The target was a tail assembly chaperone from Lactobacillaceae: MLKLDLRNKDGKVEHFQETFVPALKLIEGLKLTPENFPDLDESDWMEKNAEFMASCFEDKSVTKQRILDGVAAWDFNKVFNTFNQQLFGIDPKKVAASESAEKKH

The starting binder was an antibody Fv: VH: EVQLVQSGAEVKKPGSSVKVSCKASGYFFTFFPIHWVRQAPGQGLEWIGYIEQLLGDKKYAQKFQGRVTLTSDKSTSTAYMELSSLRSEDTAVYYCARLKSGKHRRLVWGQGTTVTVSS VL: DIQMTQSPSSLSASVGDRVTITCRASEHIGKSLSWYQQKPGKVPKLLIYNADKLDEGVPSRFSGSGSGTDFTLTISSLQPEDVATYYCQHNDYKLLTFGQGTRLEIK

Computed backbone of the complex, before any changes:
């Protein structure tokens, strides 16, 4: 299950989730490496990853721009890491802990 | 901008272990492998291995296989290198390094951690 | 596994001399080769990337050439500040292979 919390224009936190993500997204995520995209600079990487995150949601309101606007700058690494833990299922203990991700109001 | 900040110098006895930390600032620690390289006094740069943080994929240079363990903690953006069964020949400056994204393939280096192995 | 072999391992030259350092890869690497300069107590600094492209801020007296297995770093007119150890490096994203280094000194 994917969960993503995004702040909207009114300052309220909207909660998005996906209960089914195609296995194709695992392949796409594993290929999203600097080795495969050597010409991208660091800001391009932020946008590329936001685009990939959005692509994992069937809800079309979850867009690259929505993610970039809705995640605080200082939280982006944490949100990105939580997303990848959810997508790849890397740590059952951390996955269980991260399912209760903090909500801001 | 990526910066790599390493833990401080260590003095160790033969047969012991050392664990060096490397904290990354900036974005996307998870996708960028951290490489470890050492340099003994008056010697060249010697690659130890890498760790990729997303899935924990790692590779060690054959010389270090069985003595080195690379780990990372995504929540703190920190990579670790542990070298066991230390010998005097392991006296060196230990660096972490990461490729900066872009066509230049520039390495971003940590400041280095001096490990001295003596009785 | 690719080995990088530099030659010479050390050399002394006078200010103003043309200096040439070579690097040989044990297999074809195209132009995936970088040259680094390291001064004592400092981390290595990139000089040349993609075999022949000068990094920003690097003096134009430095140049690189080669492709495949044989590569050359040239300093057209040696300056006192060029005293350093020079490394060639093959860029595989998951393997960093360095040459053994060339120590350059002023006579």
């Amino acid at each position: 299950m994917l969960k993503l919390d995004l702040r909207n224009k009114d300052g309220k936190v909207e909660h998005f989730q996906e209960t089914f993500v195609p296995a194709l997204k695992l392949i796409e995520g594993l290929k999203l490496t600097p080795e495969n995209f050597p010409d991208l600079d660091e800001s391009d990487w932020m946008e590329k990853n936001a685009e990939f995150m959005a692509s994992c949601f069937e809800d079309k309101s979850v867009t690259k721009q929505r993610i970039l606007d809705g995640v605080a700058a200082w939280d982006f690494n944490k949100v990105f890491n939580t997303f990848n833990q959810q997508l790849f299922g890397i740590d059952p203990k951390k996955v269980a802990a991260s399912e209760s991700a903090e909500k801001k109001h | 901008e990526v910066q790599l900040v390493q833990s401080g110098a260590e003095v160790k006895k033969p047969g012991s272990s050392v664990k060096v930390s490397c904290k990354a600032s900036g974005y996307f620690f998870t996708f960028f492998p951290i490489h470890w390289v050492r340099q003994a006094p008056g010697q060249g740069l010697e690659w130890i291995g890498y760790i990729e943080q997303l899935l924990g994929d790692k590779k060690y240079a054959q010389k270090f296989q069985g003595r080195v363990t690379l780990t990372s903690d995504k929540s703190t953006s920190t990579a670790y290198m542990e070298l066991s069964s230390l010998r005097s020949e392991d006296t060196a400056v230990y660096y972490c390094a990461r490729l900066k994204s872009g066509k230049h393939r520039r390495l971003v280096w940590g400041q280095g951690t001096t490990v001295t192995v003596s009785s | 596994d690719i080995q990088m072999t530099q030659s010479p391992s050390s050399l002394s030259a006078s200010v103003g001399d043309r200096v040439t350092i070579t690097c040989r890869a044990s297999e074809h690497i195209g132009k995936s080769l970088s040259w680094y300069q390291q001064k004592p107590g400092k981390v290595p600094k990139l000089l040349i990337y993609n075999a022949d492209k000068l990094d920003e801020g690097v003096p134009s007296r430095f140049s690189g050439s080669g492709s495949g297995t044989d590569f050359t770093l040239t300093i057209s007119s040696l300056q006192p500040e060029d005293v350093a150890t020079y490394y060639c490096q093959h860029n595989d994203y998951k393997l960093l292979t360095f040459g053994q280094g060339t120590r350059l000194e002023i006579k």

The site was largely helical. It included a hydrophobic surface around the target's Leu30, Trp45, Phe80 and Phe88, several asparagines, and a stretch from Pro34 to Glu42 that offered acidic side chains and exposed backbone. The heavy-chain CDRs covered most of it, with light-chain CDR-L3 beside the target's Pro34 and Glu35. Numbering runs sequentially along each chain, not by an antibody scheme. All the structures and binding effects described here came from computation, not laboratory measurement.

The first step paired heavy-chain L54A and L55I, and predicted binding trailed that of the running best, then the starting design. Heavy-chain Leu54 had lain against the target's Asn84 and Phe88, and Leu55 against its Leu30, Phe88 and Ile90. The variant could not be placed with confidence, perhaps because shortening one leucine and reshaping the other spoiled this hydrophobic fit.

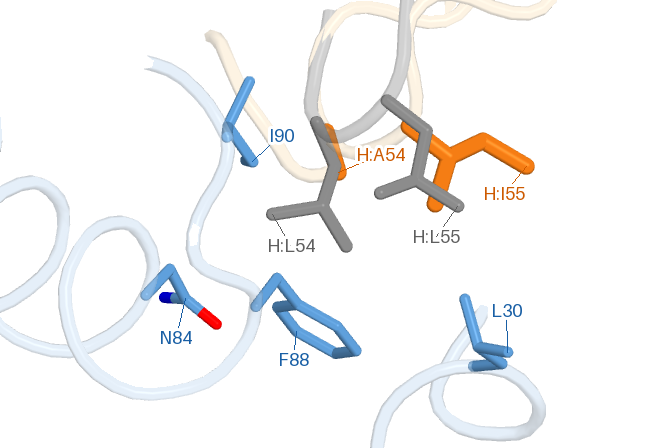
Heavy-chain L54A and L55I laid onto the earlier pose near target Leu30, Asn84, Phe88 and Ile90, with old side chains gray, new ones orange and target residues blue. These views use one predicted model apiece and draw its polar contacts as dashes; only those that persist from model to model count as bonds in the text.

With heavy-chain S101I and G102R, computed affinity probably sank below the running best. In CDR-H3, Ser101 had hydrogen-bonded to the target's Glu42 and Leu40 backbone, while Gly102 paired backbone to backbone with its Pro38 and Leu40. No reliable pose emerged. So close an approach may have left little room for larger side chains.

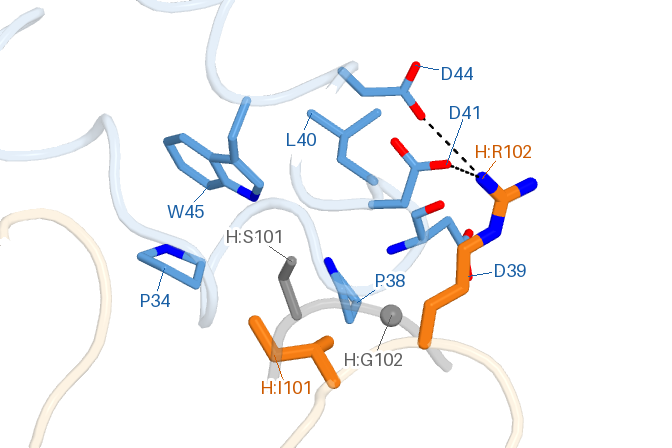
Heavy-chain S101I and G102R beside target Pro38, Leu40, Asp41 and Trp45.

After heavy-chain F32A and light-chain K94N, the binder was predicted to lose affinity relative to the running best. Heavy-chain Phe32 had rested on the target's Pro34 and Trp45, whereas light-chain Lys94 only grazed its Glu35. The variant's placement was uncertain. Losing the aromatic ring seemed the likelier cause, although the two replacements were not separated.

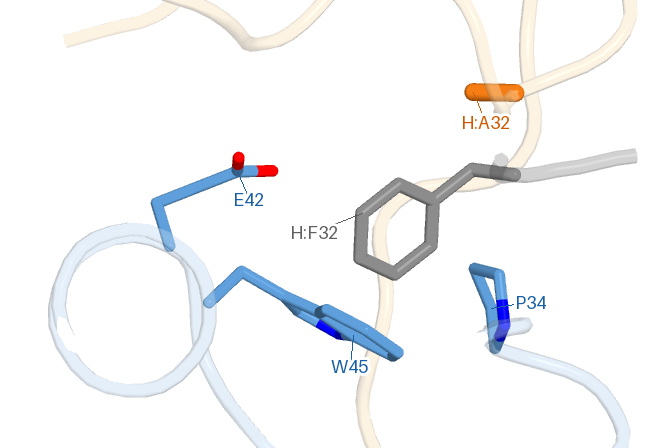
Heavy-chain F32A with target Pro34, Glu42 and Trp45.

Modelled binding by the heavy-chain F31L, light-chain D92R variant resembled that of the running best. Heavy-chain residue 31 exchanged the target's Asn49 and Phe80 for its Trp45, and the Phe29 backbone gained a hydrogen bond to target Asn77. Light-chain Arg92 removed a like-charge pairing with target Glu35 but scarcely reached that residue. Neither replacement was kept.

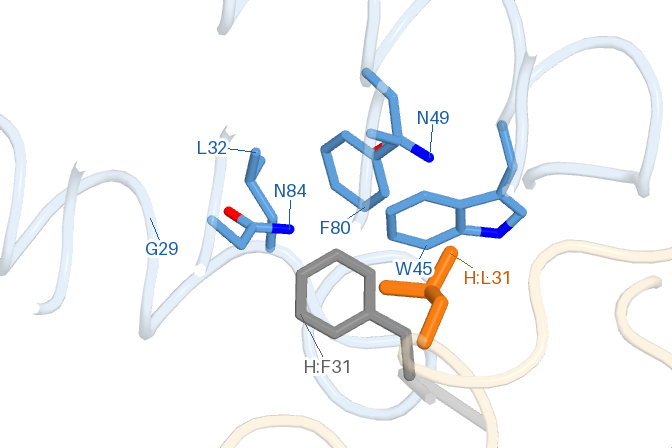
Heavy-chain F31L among target Trp45, Asn49 and Phe80.

The predicted affinity of the heavy-chain R98L, K103Y variant probably fell below the running best. Heavy-chain Arg98 had formed a salt bridge with the target's Glu42, and Lys103 a backbone hydrogen bond with its Pro38. The model settled on no dependable pose. Tyrosine could in principle have kept a backbone bond, but leucine had no charge to offer the glutamate.

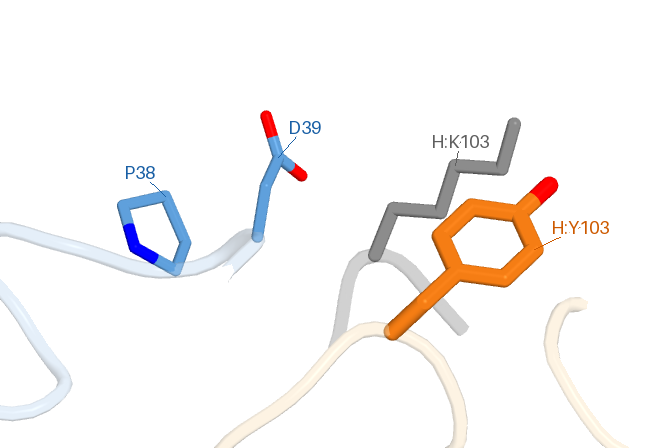
Heavy-chain K103Y next to target Pro38 and Asp39.

After heavy-chain S101A and light-chain Y93W, the binder showed a predicted gain in affinity over the running best, and both were carried forward. Heavy-chain Ala101 gave up the serine's hydrogen bonding, but nestled against the target's Asp41 and Glu42 and bonded to Glu42 through its backbone. Light-chain Trp93 covered target Pro34 and Glu35 as tyrosine had, with a broader ring. Set against the earlier isoleucine, this suggested that small size mattered more than a hydroxyl at heavy-chain 101.

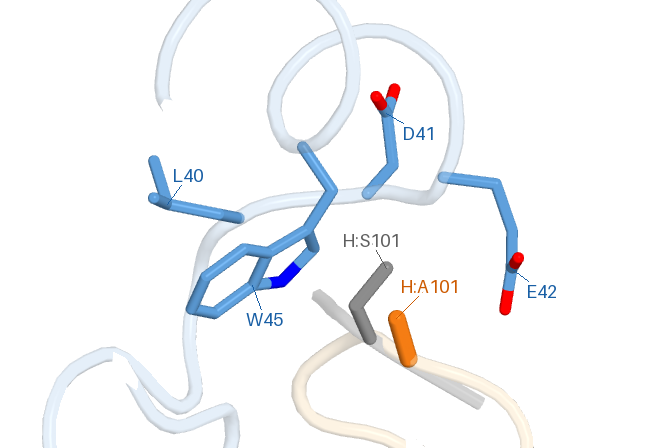
Heavy-chain S101A against target Leu40, Asp41, Glu42 and Trp45.

Computed binding by the heavy-chain F28E, F32W variant trailed far behind that of the running best. Heavy-chain Phe28 had contacted the target's Met46 and Phe76, and Phe32 its Pro34, Glu42 and Trp45. The variant had no trustworthy pose. A carboxylate would have been costly on that greasy surface, and tryptophan may have overfilled the space at 32.

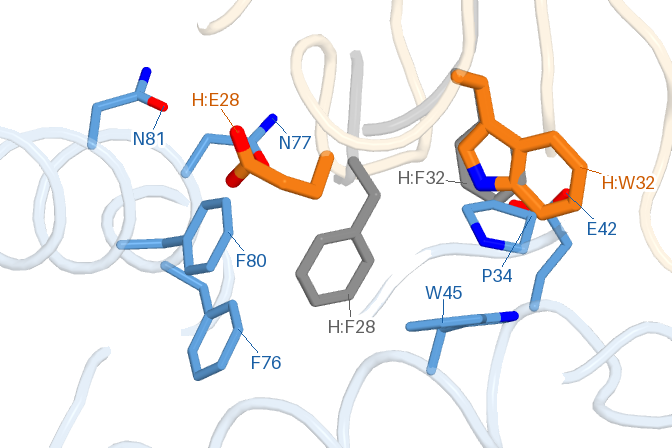
Heavy-chain F28E and F32W laid onto the earlier pose near target Pro34, Trp45, Phe76 and Phe80.

With heavy-chain F31Q and E52L, modelled affinity probably rose above the running best, and the pair was retained. Like the phenylalanine, heavy-chain Gln31 lay against the target's Trp45 and Phe80, but its amide also hydrogen-bonded to target Asn49 and the Leu32 backbone, which the earlier leucine could not have done. Heavy-chain Leu52 brushed target Thr33, where glutamate had made no lasting contact. Elsewhere, heavy-chain Leu54 gained contact with target Leu30, while Thr30 lost its hold on target Phe80 and Asn81.

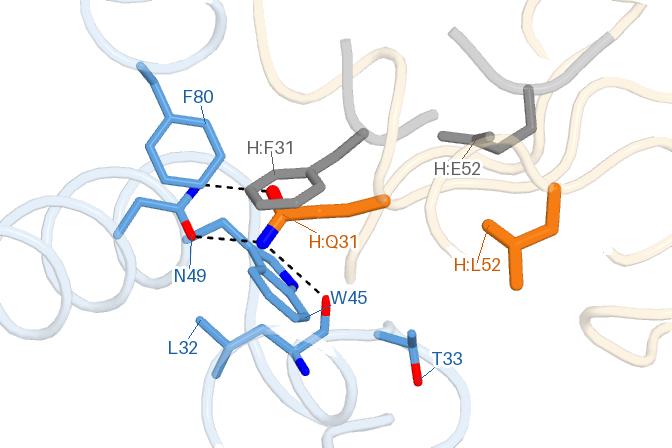
Heavy-chain F31Q and E52L with target Leu32, Thr33, Trp45, Asn49 and Phe80.

After heavy-chain L54A and R105L, the binder was expected to lose affinity relative to the running best. Heavy-chain Leu54 had spanned the target's Leu30 and Phe88, and Arg105 had hydrogen-bonded to its Pro38 backbone. Neither new residue held a stable contact. Both variants carrying Ala54 had now lost ground, consistent with a need for hydrophobic reach there, though each carried another change.

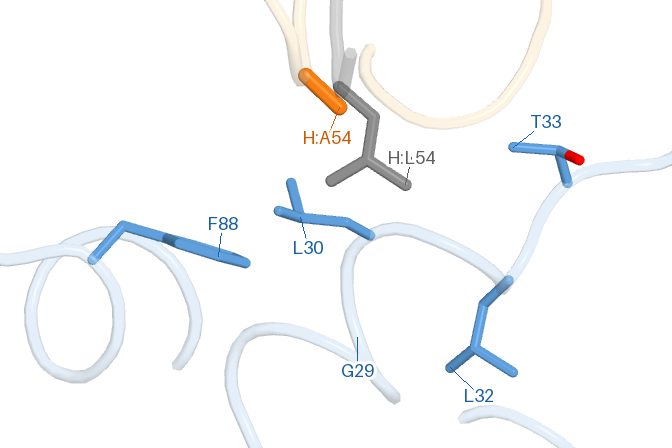
Heavy-chain L54A facing target Leu30 and Phe88.

Predicted binding by the heavy-chain P33W, R98N variant fell well short of that of the running best. Heavy-chain Trp33 pressed on the target's Pro34, which proline had only skimmed, but Asn98 lost the salt bridge to its Glu42. The pose shifted, and CDR-H1 lost contacts with target Trp45 and Asn77. Heavy-chain Lys100 took up a salt bridge to that glutamate, apparently without making up the difference.

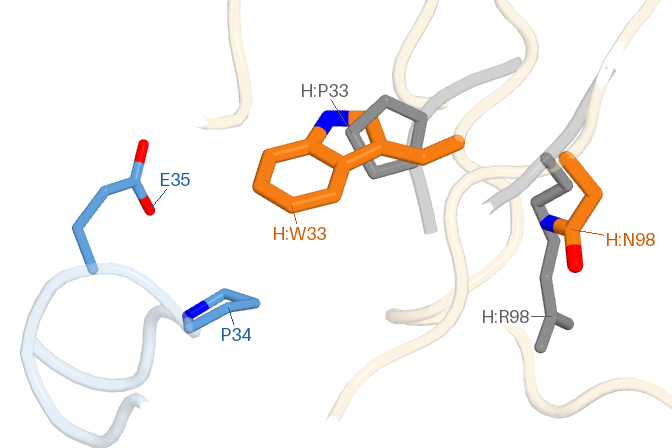
Heavy-chain P33W and R98N near target Pro34 and Glu35, with the old binder laid onto the new pose.

The computed affinity of the heavy-chain L55K, K100G variant probably rose above the running best, which it replaced. Heavy-chain Lys55 leaned on the target's Leu30 as leucine had, presumably through its aliphatic stem, and residue 100 remained marginal to target Glu42. Light-chain Trp93 reached target Pro38, and target Asn77 passed from heavy-chain Tyr27 to Phe28. These contacts did not clearly explain the gain.

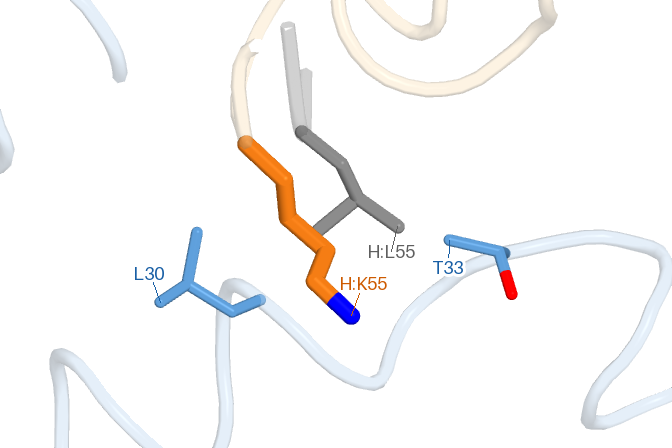
Heavy-chain L55K beside target Leu30 and Thr33.

After heavy-chain T30I and light-chain K94R, the binder gained predicted affinity over the running best, and both replacements stayed. Heavy-chain Thr30 had by then been hydrogen-bonding to the target's Asn84, and isoleucine packed against that residue instead. Light-chain Arg94 preserved the salt bridge that lysine had come to make with target Glu35, while Trp93 slipped off target Pro38. Added nonpolar burial or the broader guanidinium group could have helped.

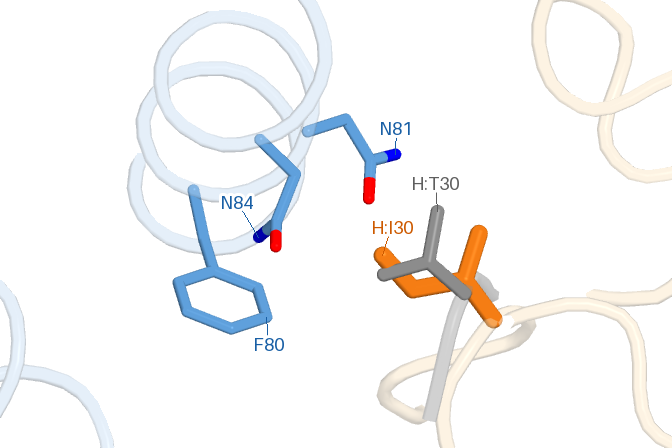
Heavy-chain T30I by target Phe80, Asn81 and Asn84.

Modelled binding by the heavy-chain F28I, H104K variant was about level with that of the running best, so it was not adopted. Heavy-chain Phe28 had touched the target's Trp45, Met46, Phe76, Asn77 and Phe80, whereas isoleucine sat on its Asn49 and Phe80. Heavy-chain Gly26 gained a backbone bond to target Asn77 and Ile30 reached target Phe88, while Gln31 traded its bond to the target's Leu32 backbone for one to Trp45. Heavy-chain 104 stayed clear of the target. Gains and losses seemed to cancel.

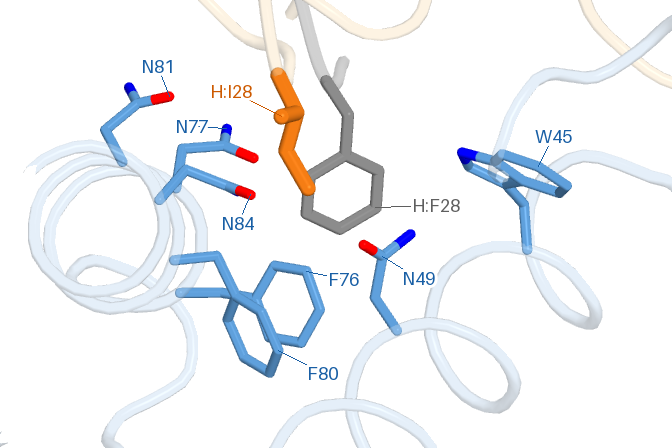
Heavy-chain F28I among target Trp45, Asn49, Phe76, Asn77 and Phe80.

With heavy-chain F28Y and R98T, predicted affinity probably sank far below the running best. Heavy-chain Tyr28 kept the target's Phe76, Asn77 and Phe80 but not its Trp45 or Met46. Heavy-chain Thr98 could not replace the salt bridge to target Glu42, and the Ala101 backbone bond to that glutamate went too. Leucine, asparagine and threonine at 98 had all accompanied losses, which pointed to the arginine itself.

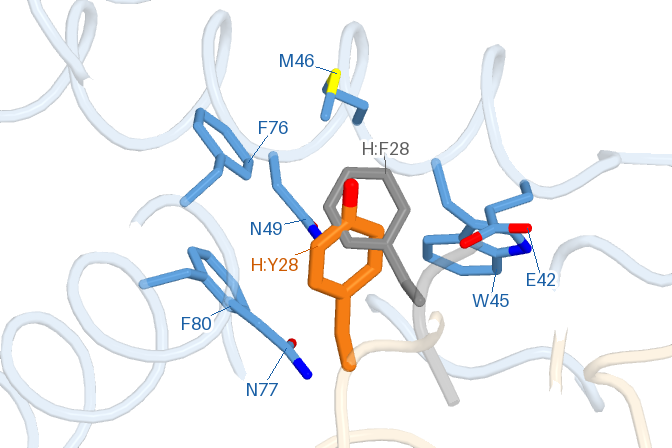
Heavy-chain F28Y with target Trp45, Met46, Phe76, Asn77 and Phe80.

After heavy-chain F28I and Q53P, the binder showed a computed gain in affinity and became the running best. Heavy-chain Ile28 again settled on the target's Asn49 and Phe80, with much the same rearrangement as before, but now the Phe29 backbone also bonded to target Asn81. Heavy-chain 53 made no persistent contact as either residue. Since F28I had only broken even alongside H104K, proline may have helped by stiffening CDR-H2, or Lys104 may have masked a benefit.

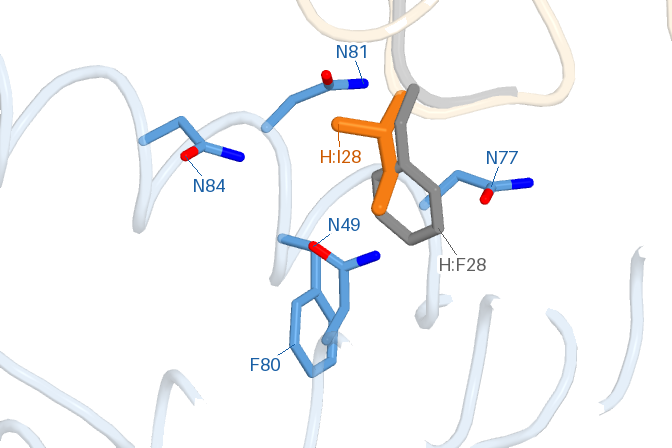
Heavy-chain F28I near target Asn49, Asn77, Phe80 and Asn81, with the old binder laid onto the new pose.

Predicted binding by the light-chain W93N, R94K variant trailed that of the running best. Light-chain Trp93 had stretched across the target's Pro34, Glu35 and Pro38, but asparagine touched only Glu35. Light-chain Lys94 hardly reached that glutamate, and the salt bridge disappeared. Because lysine had formed this bridge earlier, the missing ring, well suited to stacking on prolines, was the more plausible cause.

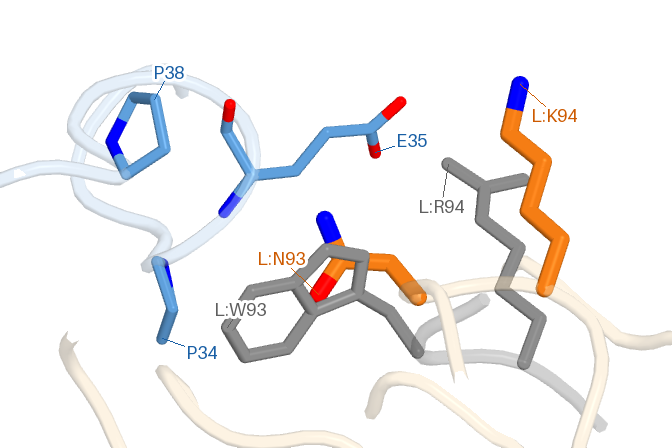
Light-chain W93N and R94K opposite target Pro34, Glu35 and Pro38.

The modelled affinity of the heavy-chain Y27T, K55Y variant probably dropped far below the running best. Heavy-chain Tyr27 had bonded through its backbone to the target's Asn81, whereas threonine bonded to its Glu42 and Asn77. Heavy-chain Tyr55 still met target Leu30. The pose moved, however, and heavy-chain Gly26 and Phe29 lost their backbone bonds to target Asn77 and Asn81. The new contacts may have come at the cost of CDR-H1's alignment along that helix.

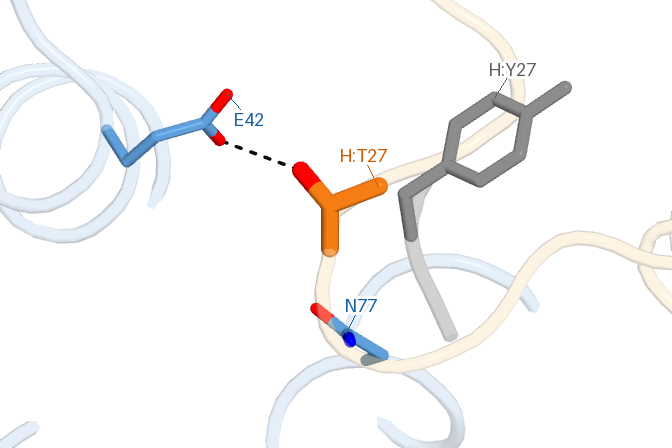
Heavy-chain Y27T with target Glu42 and Asn77.

The best design overall came from the F28I, Q53P step. It carried heavy-chain F28I, T30I, F31Q, E52L, Q53P, L55K, K100G and S101A, with light-chain Y93W and K94R. Its interface was modelled confidently, and its predicted binding was far better than the start's.

Its sequence was: VH: EVQLVQSGAEVKKPGSSVKVSCKASGYIFIQFPIHWVRQAPGQGLEWIGYILPLKGDKKYAQKFQGRVTLTSDKSTSTAYMELSSLRSEDTAVYYCARLGAGKHRRLVWGQGTTVTVSS VL: DIQMTQSPSSLSASVGDRVTITCRASEHIGKSLSWYQQKPGKVPKLLIYNADKLDEGVPSRFSGSGSGTDFTLTISSLQPEDVATYYCQHNDWRLLTFGQGTRLEIK

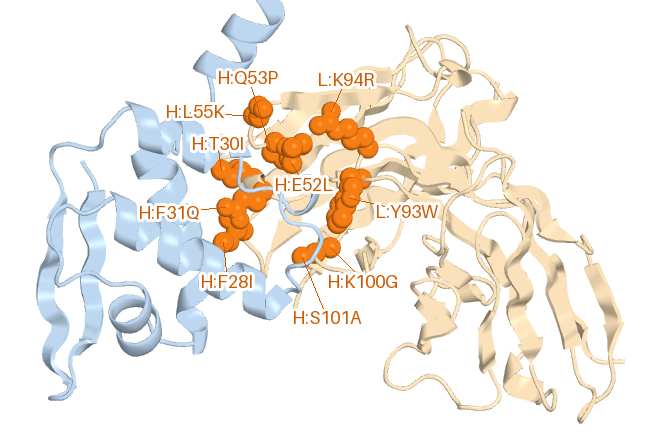
The final complex, with the target pale blue, the binder pale orange and side chains that differ from the start as orange spheres.

Although replacements were always tested in pairs, the predictions favored a consistent arrangement. On the heavy-chain side, they favored Arg98 against the target's Glu42, with small residues at 101 and 102 letting the backbone approach its Leu40 and Glu42. In CDR-H1 they favored backbone bonds to target Asn77 and Asn81, isoleucines at 28 and 30 over target Phe80 and Phe88, glutamine at 31 for target Trp45 and Asn49, and phenylalanine at 32 on target Pro34 and Trp45. In CDR-H2, Leu54 and a long aliphatic stem at 55 suited target Leu30. On the light-chain side, they favored a large aromatic at 93 over the target's prolines and a cation at 94 for its Glu35.

The predictions disfavored variants that removed heavy-chain Arg98, shortened Leu54, resized Phe32, crowded 101 and 102, put an acid at 28 or shrank light-chain Trp93. New contacts that came with a displaced CDR-H1 were also a poor trade.